The nanobody covers a mostly helical surface of the target, an HTH domain-containing protein from Cyanobium usitatum. Two helical stretches supply most of this patch, mixing hydrophobic and polar side chains, with loops at its edges. Every gain, loss or tie described here, like every structure, is computed rather than measured.

Target: MDFRKLCSALRLLETQGGDARIADAQIIALLMERGPQTYEQLCSHLALSNSAVSRTVQRLSAINRKGKPGFGLVAVERDPREGRRYLALLSQRGRVFLDGIEAS

Starting nanobody: QVQLQESGGGLVQPGGSLRLSCAASGSNSNFDLMGWYRQAPGKQREQVATIFSTGVTNYADSVKGRFTISRDNAKNTVYLQMNSLKPEDTAVYYCNAKKASIYGGSTESWGQGTQVTVSS

Backbone model:
Amino acid sequence: MDFRKLCSALRLLETQGGDARIADAQIIALLMERGPQTYEQLCSHLALSNSAVSRTVQRLSAINRKGKPGFGLVAVERDPREGRRYLALLSQRGRVFLDGIEAS
Amino acid sequence: QVQLQESGGGLVQPGGSLRLSCAASGSNSNFDLMGWYRQAPGKQREQVATIFSTGVTNYADSVKGRFTISRDNAKNTVYLQMNSLKPEDTAVYYCNAKKASIYGGSTESWGQGTQVTVSS
Repeated sequence: MDFRKLCSALRLLETQGGDARIADAQIIALLMERGPQTYEQLCSHLALSNSAVSRTVQRLSAINRKGKPGFGLVAVERDPREGRRYLALLSQRGRVFLDGIEAS
Repeated sequence: QVQLQESGGGLVQPGGSLRLSCAASGSNSNFDLMGWYRQAPGKQREQVATIFSTGVTNYADSVKGRFTISRDNAKNTVYLQMNSLKPEDTAVYYCNAKKASIYGGSTESWGQGTQVTVSS
């Protein structure tokens, strides 16, 4: 994992003003580095349980399991190659905020 | 519809200071991110400074320590205090504002630009 990607992930979470957790930064940094990832890939790359990945992706999404706002930095889409699988990726909102902190 | 109007540009000697302002009108939307960009003749537009609604700021390396971005949320206005100006800072400065929907849509607005010239 690139150190610059981790720093950018932490700064991105800072722009949101809420409580952030270690797994939030880990997932954001991995998505910045590798692009879209399945939940299985997130579990494998980060040594996280399925439940930890699922909860973290929901916290980072627009709407969490309780129907309350999440960070809105991650989106989930169907894998176009494997229609039963879902990919986590930076959302459009996440990209806008990231562009605001990665300028030269 | 949102309109951004820059002001505060002008001619200044090296080492001088200017304060740019950008007021948003025609909308009651809160922007997630506002900032200043600049474009010198023959060069690509570059980001100078950005400020998030939470108060987090970011600066280009070339202006760090000399420029300060701030915002007044009540007035929907962003400011750029430019100190220790150099001839290299000569450019048209553009205000930018972005709102990014949680549900996927985003909007971006640009001002018309204000000229800053740093010359002896």

Numbering runs sequentially along each chain, without an antibody scheme. All replacements are in the binder, and the starting design is the current lead until a mutant beats it. Its CDR2 lies over target R11, T15, G100 and I101, while CDR3 reaches target Q92, R93 and V96.

The first mutant combines V56I, N58F, S101G and I102V, and the predicted effect is negative. Binder F58 trades asparagine's hydrogen bond to target R11 for packing, I56 leaves target E14 for G17, and V102 loses steady contact. The pose shifts, breaking the hydrogen bonds from binder T50 and T57, which may outweigh the new contacts.

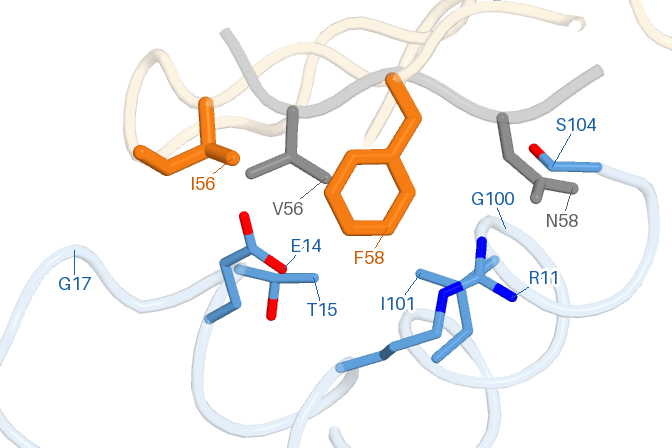
N58F and V56I near target R11, E14, T15 and I101, with old side chains gray, new ones orange and target residues blue. Here and below, any dashes link polar atoms that lie close in one sampled model; some don't hold up in repeat predictions, and the text doesn't count them.

D32T, T54G, I102L and S106N together are expected to reduce affinity sharply. The mutant cannot be placed reliably on the target. Glycine cannot reproduce binder T54's side-chain contacts around target T15 and Q16, but the other replacements also disturb contacting residues, so the blame is shared.

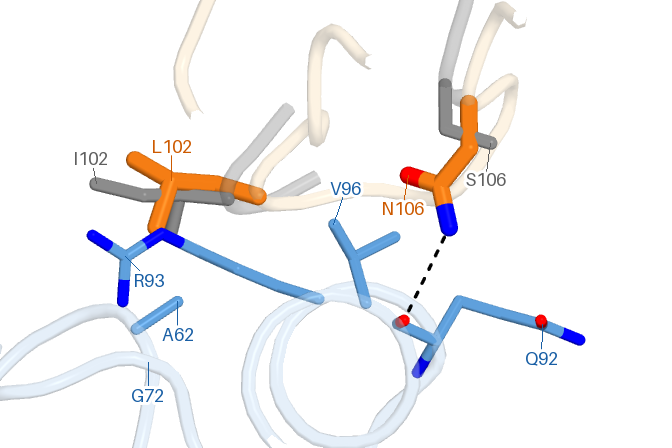
I102L and S106N beside target A62, Q92, R93 and V96.

With N58S, Y59L, S101D and I102V, the design is superior by the score. Binder S58 exchanges the hydrogen bond to target R11 for one to the I101 backbone, and framework Q47 gains one to the target G100 backbone. V102 keeps its contacts with target A62 and R93, while L59 and D101 only graze the surface. A short polar residue at 58 may let the backbone come closer, though its contribution is not isolated. All four replacements carry forward in the current lead.

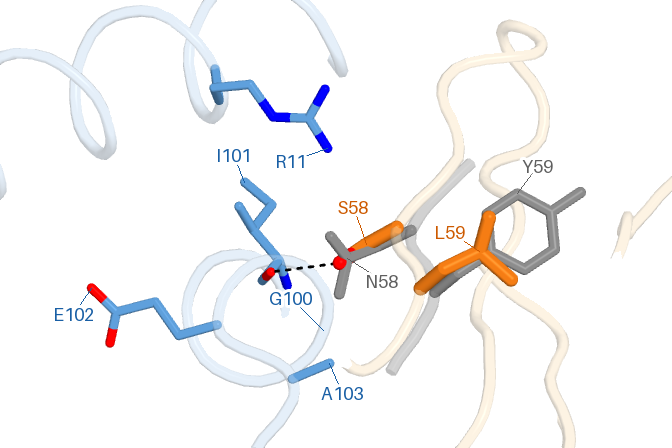
N58S and Y59L near target R11, I101 and A103.

For F52Y, T54S, S58T and G104D, the predicted effect is strongly negative. Binder F52 had rested against target T15, F97, G100 and I101. Tyrosine hydrogen-bonds to the target backbone but gives up packing on G100 and I101. Binder S54 loses its packing on target T15, and T58 its bond to I101. New polar contacts apparently do not repay the lost fit.

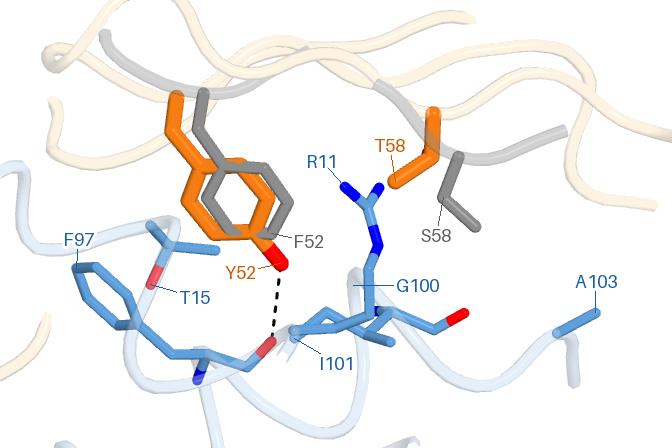
F52Y and S58T among target T15, F97, G100 and I101.

T50D, Y103A, G105A and S106N make a mutant that is far inferior by the score. No dependable binding pose emerges. Aspartate may put a charge where binder T50 hydrogen-bonded to the target G100 backbone, and alanine removes the ring that met target A62 and I63. Either could contribute.

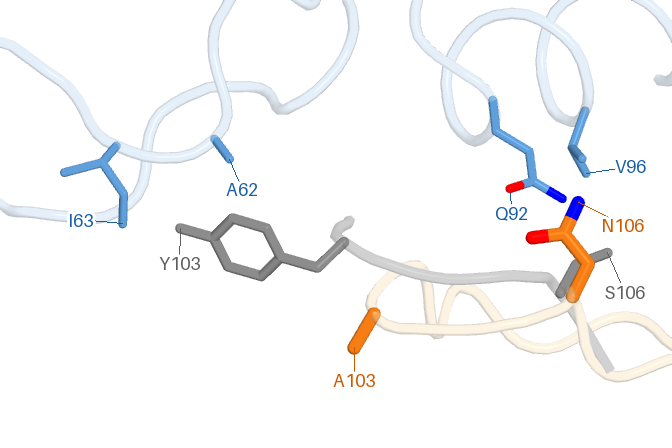
Y103A and S106N overlaid on the lead's pose, near target A62, I63, Q92 and V96.

D32R alone is expected to reduce affinity greatly. Binder D32 in CDR1 lay against target F97, and with arginine the placement becomes uncertain. A long, positive side chain may crowd this spot or be repelled by nearby target R93.

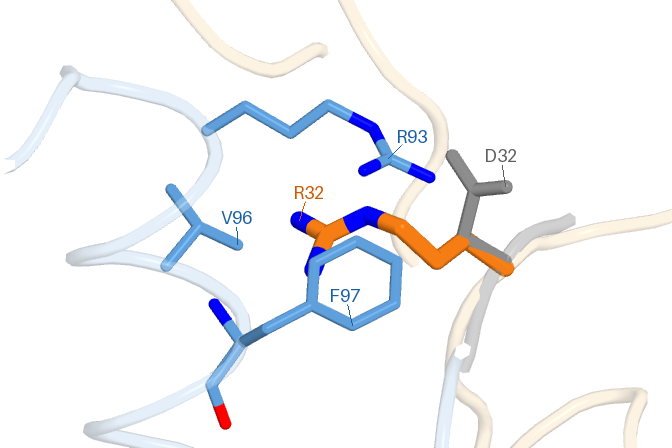
D32R overlaid on the lead's pose, near target R93, V96 and F97.

Combining L33D, F52V, S58N and Y103H has a large negative predicted effect. Again there is no trustworthy pose. Valine removes the central aromatic ring at binder 52, and D33 brings charge near target V96. Both are plausible costs, but cannot be separated from the other replacements.

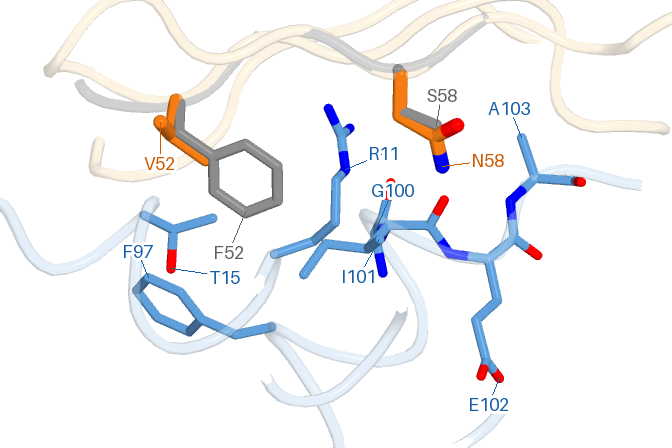
F52V and S58N overlaid on the lead's pose, near target T15, F97 and I101.

T54Y is far inferior by the score. Binder T54 both nestled against target T15 and hydrogen-bonded to its backbone, whereas the tyrosine mutant finds no convincing placement. The ring is probably too large and holds its hydroxyl too far out.

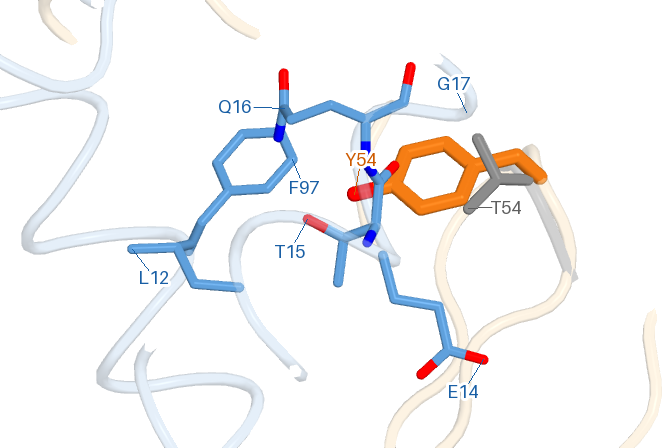
T54Y overlaid on the lead's pose, near target T15, Q16 and F97.

S58Y is expected to reduce affinity. Tyrosine still contacts target I101 but loses serine's hydrogen bond to its backbone, and contacts rearrange elsewhere. This suggests that the position of the hydroxyl matters more than added bulk.

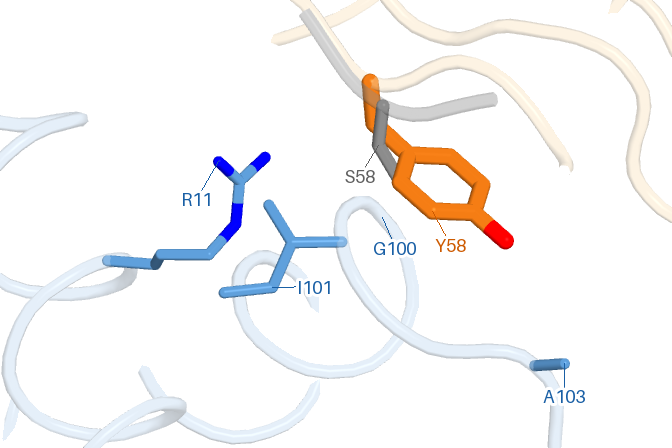
S58Y near target R11, G100 and I101.

The predicted effect of V56K is negative. Valine touched target E14 and T15, while lysine keeps only T15 and forms no salt bridge with the glutamate. Binder Q47 also loses its bond to target G100, and D32 leaves target F97. A compact side chain seems to seat CDR2 better.

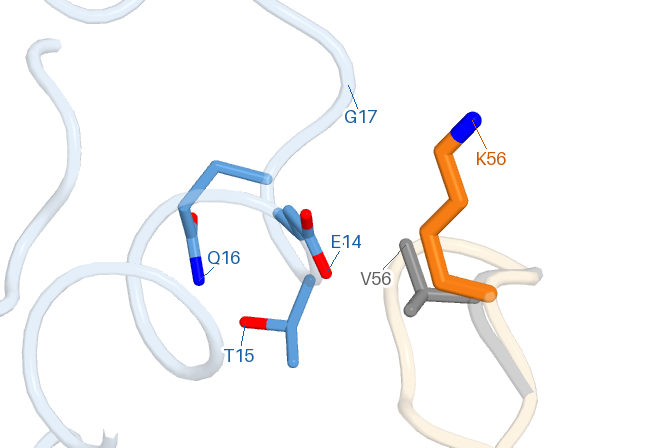
V56K near target E14 and T15, with the old binder laid onto the new pose.

G105L is expected to enhance affinity. Glycine at this CDR3 position only brushed target Q92, whereas leucine settles against V96. That hydrophobic pairing appears to outweigh the contacts lost by binder A100 and Y103. L105 joins the current lead.

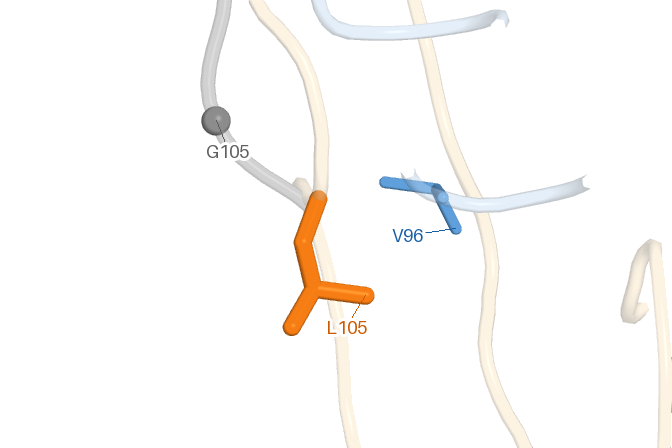
G105L beside target V96, with the old binder laid onto the new pose.

Next door, G104Q is inferior by the score. Glutamine only skims target Q92, and binder L105 comes off target V96, although A100 and V102 regain contacts. Glycine may allow the loop shape that positions the leucine.

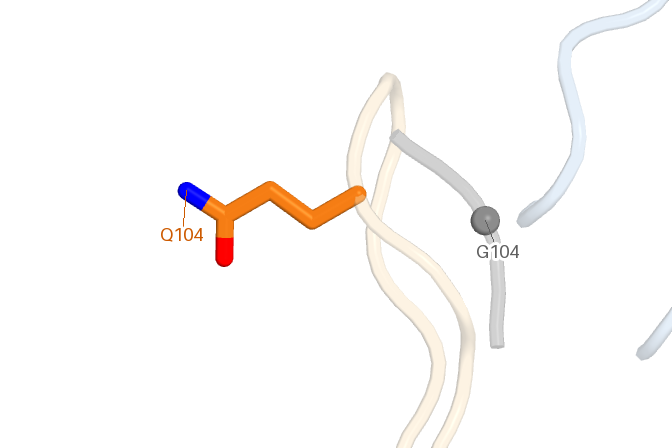
G104Q with the old binder laid onto the new pose and no target residue close enough to draw.

F52W, V56S, G104Y and L105A together have a strongly negative predicted effect. The complex cannot be modelled with confidence. The mutant enlarges the central ring, shrinks the side chains that met target E14, T15 and V96, and replaces the loop glycine, so no single cause stands out.

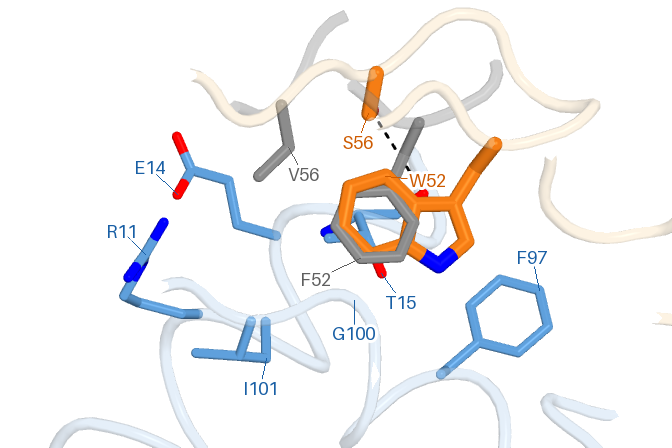
F52W and V56S near target E14, T15, F97 and I101.

T57L is expected to reduce affinity. Binder 57 hydrogen-bonds to target R11 through its backbone, and leucine preserves that bond. The bond from binder Q47 to target G100 disappears, but the local contacts do not explain why.

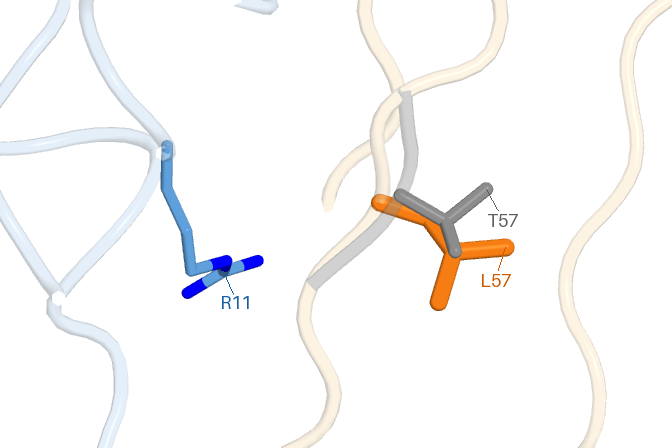
T57L beside target R11.

The mutant carrying D32G, L33A, T57L and L105G is far inferior by the score. Its position on the target is unresolved. It strips back side chains facing target V96 and F97 and repeats the unfavorable T57L, so several losses probably add up.

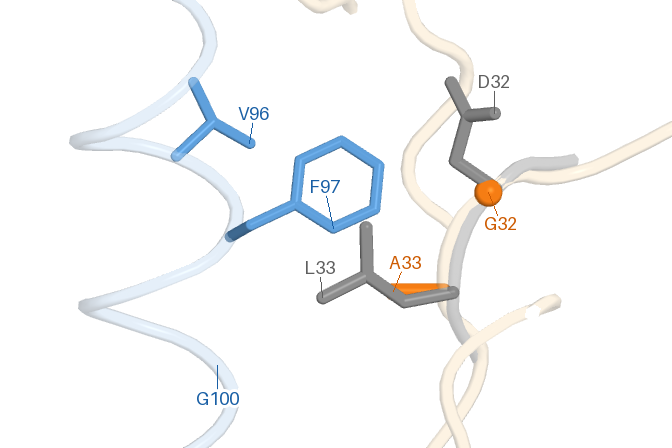
L33A and D32G overlaid on the lead's pose, near target V96, F97 and G100.

For D101Q, the predicted effect is negative. Aspartate had only marginal contact with target R93, and glutamine gains a backbone-to-backbone hydrogen bond there. However, binder L105 leaves target V96, as it did with G104Q. Losing that contact, or the negative charge near the arginine, may be the cost.

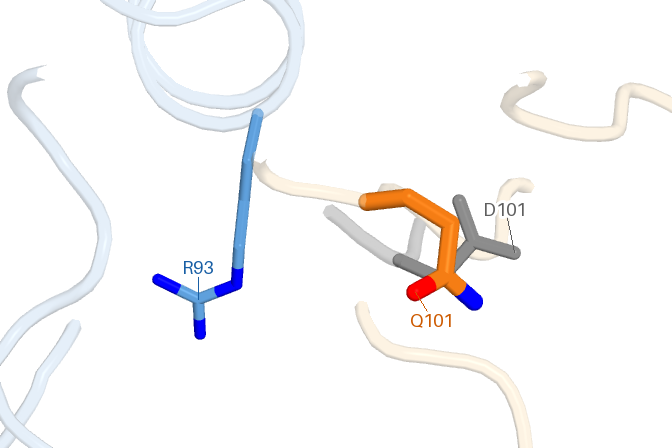
D101Q beside target R93.

L59D is essentially neutral by the score, and the current lead stays. Both leucine and aspartate only graze target A103, which fits a peripheral position that tolerates very different chemistry.

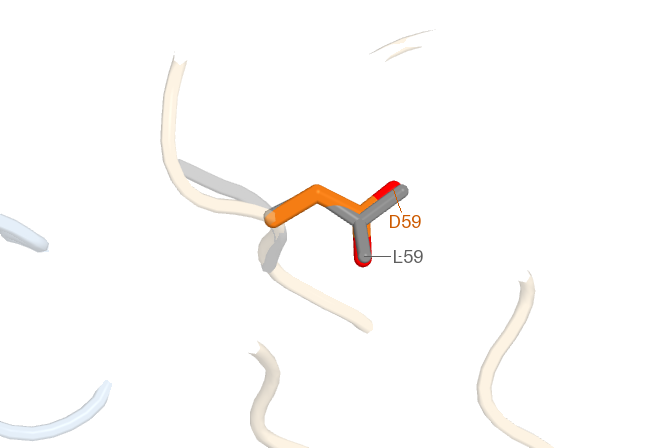
L59D, with no target residue close enough to draw.

The best design overall carries N58S, Y59L, S101D, I102V and G105L. It is far superior to the start by the score, with a moderately confident predicted interface.

Final nanobody: QVQLQESGGGLVQPGGSLRLSCAASGSNSNFDLMGWYRQAPGKQREQVATIFSTGVTSLADSVKGRFTISRDNAKNTVYLQMNSLKPEDTAVYYCNAKKADVYGLSTESWGQGTQVTVSS

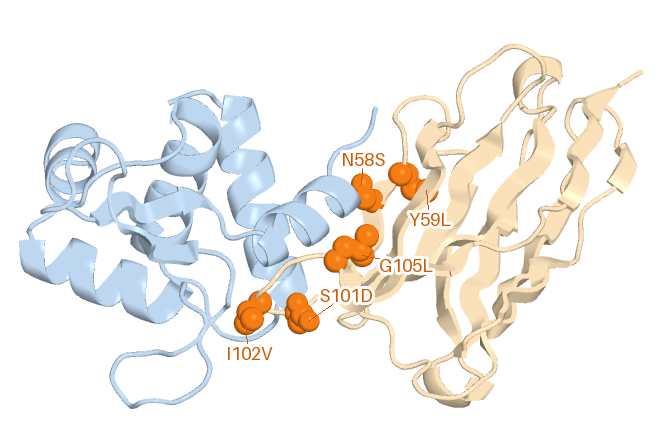
The final complex, with the target pale blue, the binder pale orange and side chains that differ from the start as orange spheres.

For this target, the predictions favor a close-fitting CDR2. Binder F52 sits among target T15, F97, G100 and I101, although it was never replaced alone. Around it, small hydroxyl residues reach the target backbone: T50 to G100, T54 to T15 and S58 to I101. Framework Q47 adds a bond to target G100. Compact V56 suits target E14 and T15, and threonine is preferred to leucine at binder 57.

Along the target's V96 and F97 face, the predictions favor D32 in CDR1 and hydrophobic L105 in CDR3, apparently helped by G104 and D101. Binder 59 looks permissive. They disfavor tyrosine at binder 54 or 58, positive charges at 32 or 56, and CDR3 replacements that pull L105 away from target V96.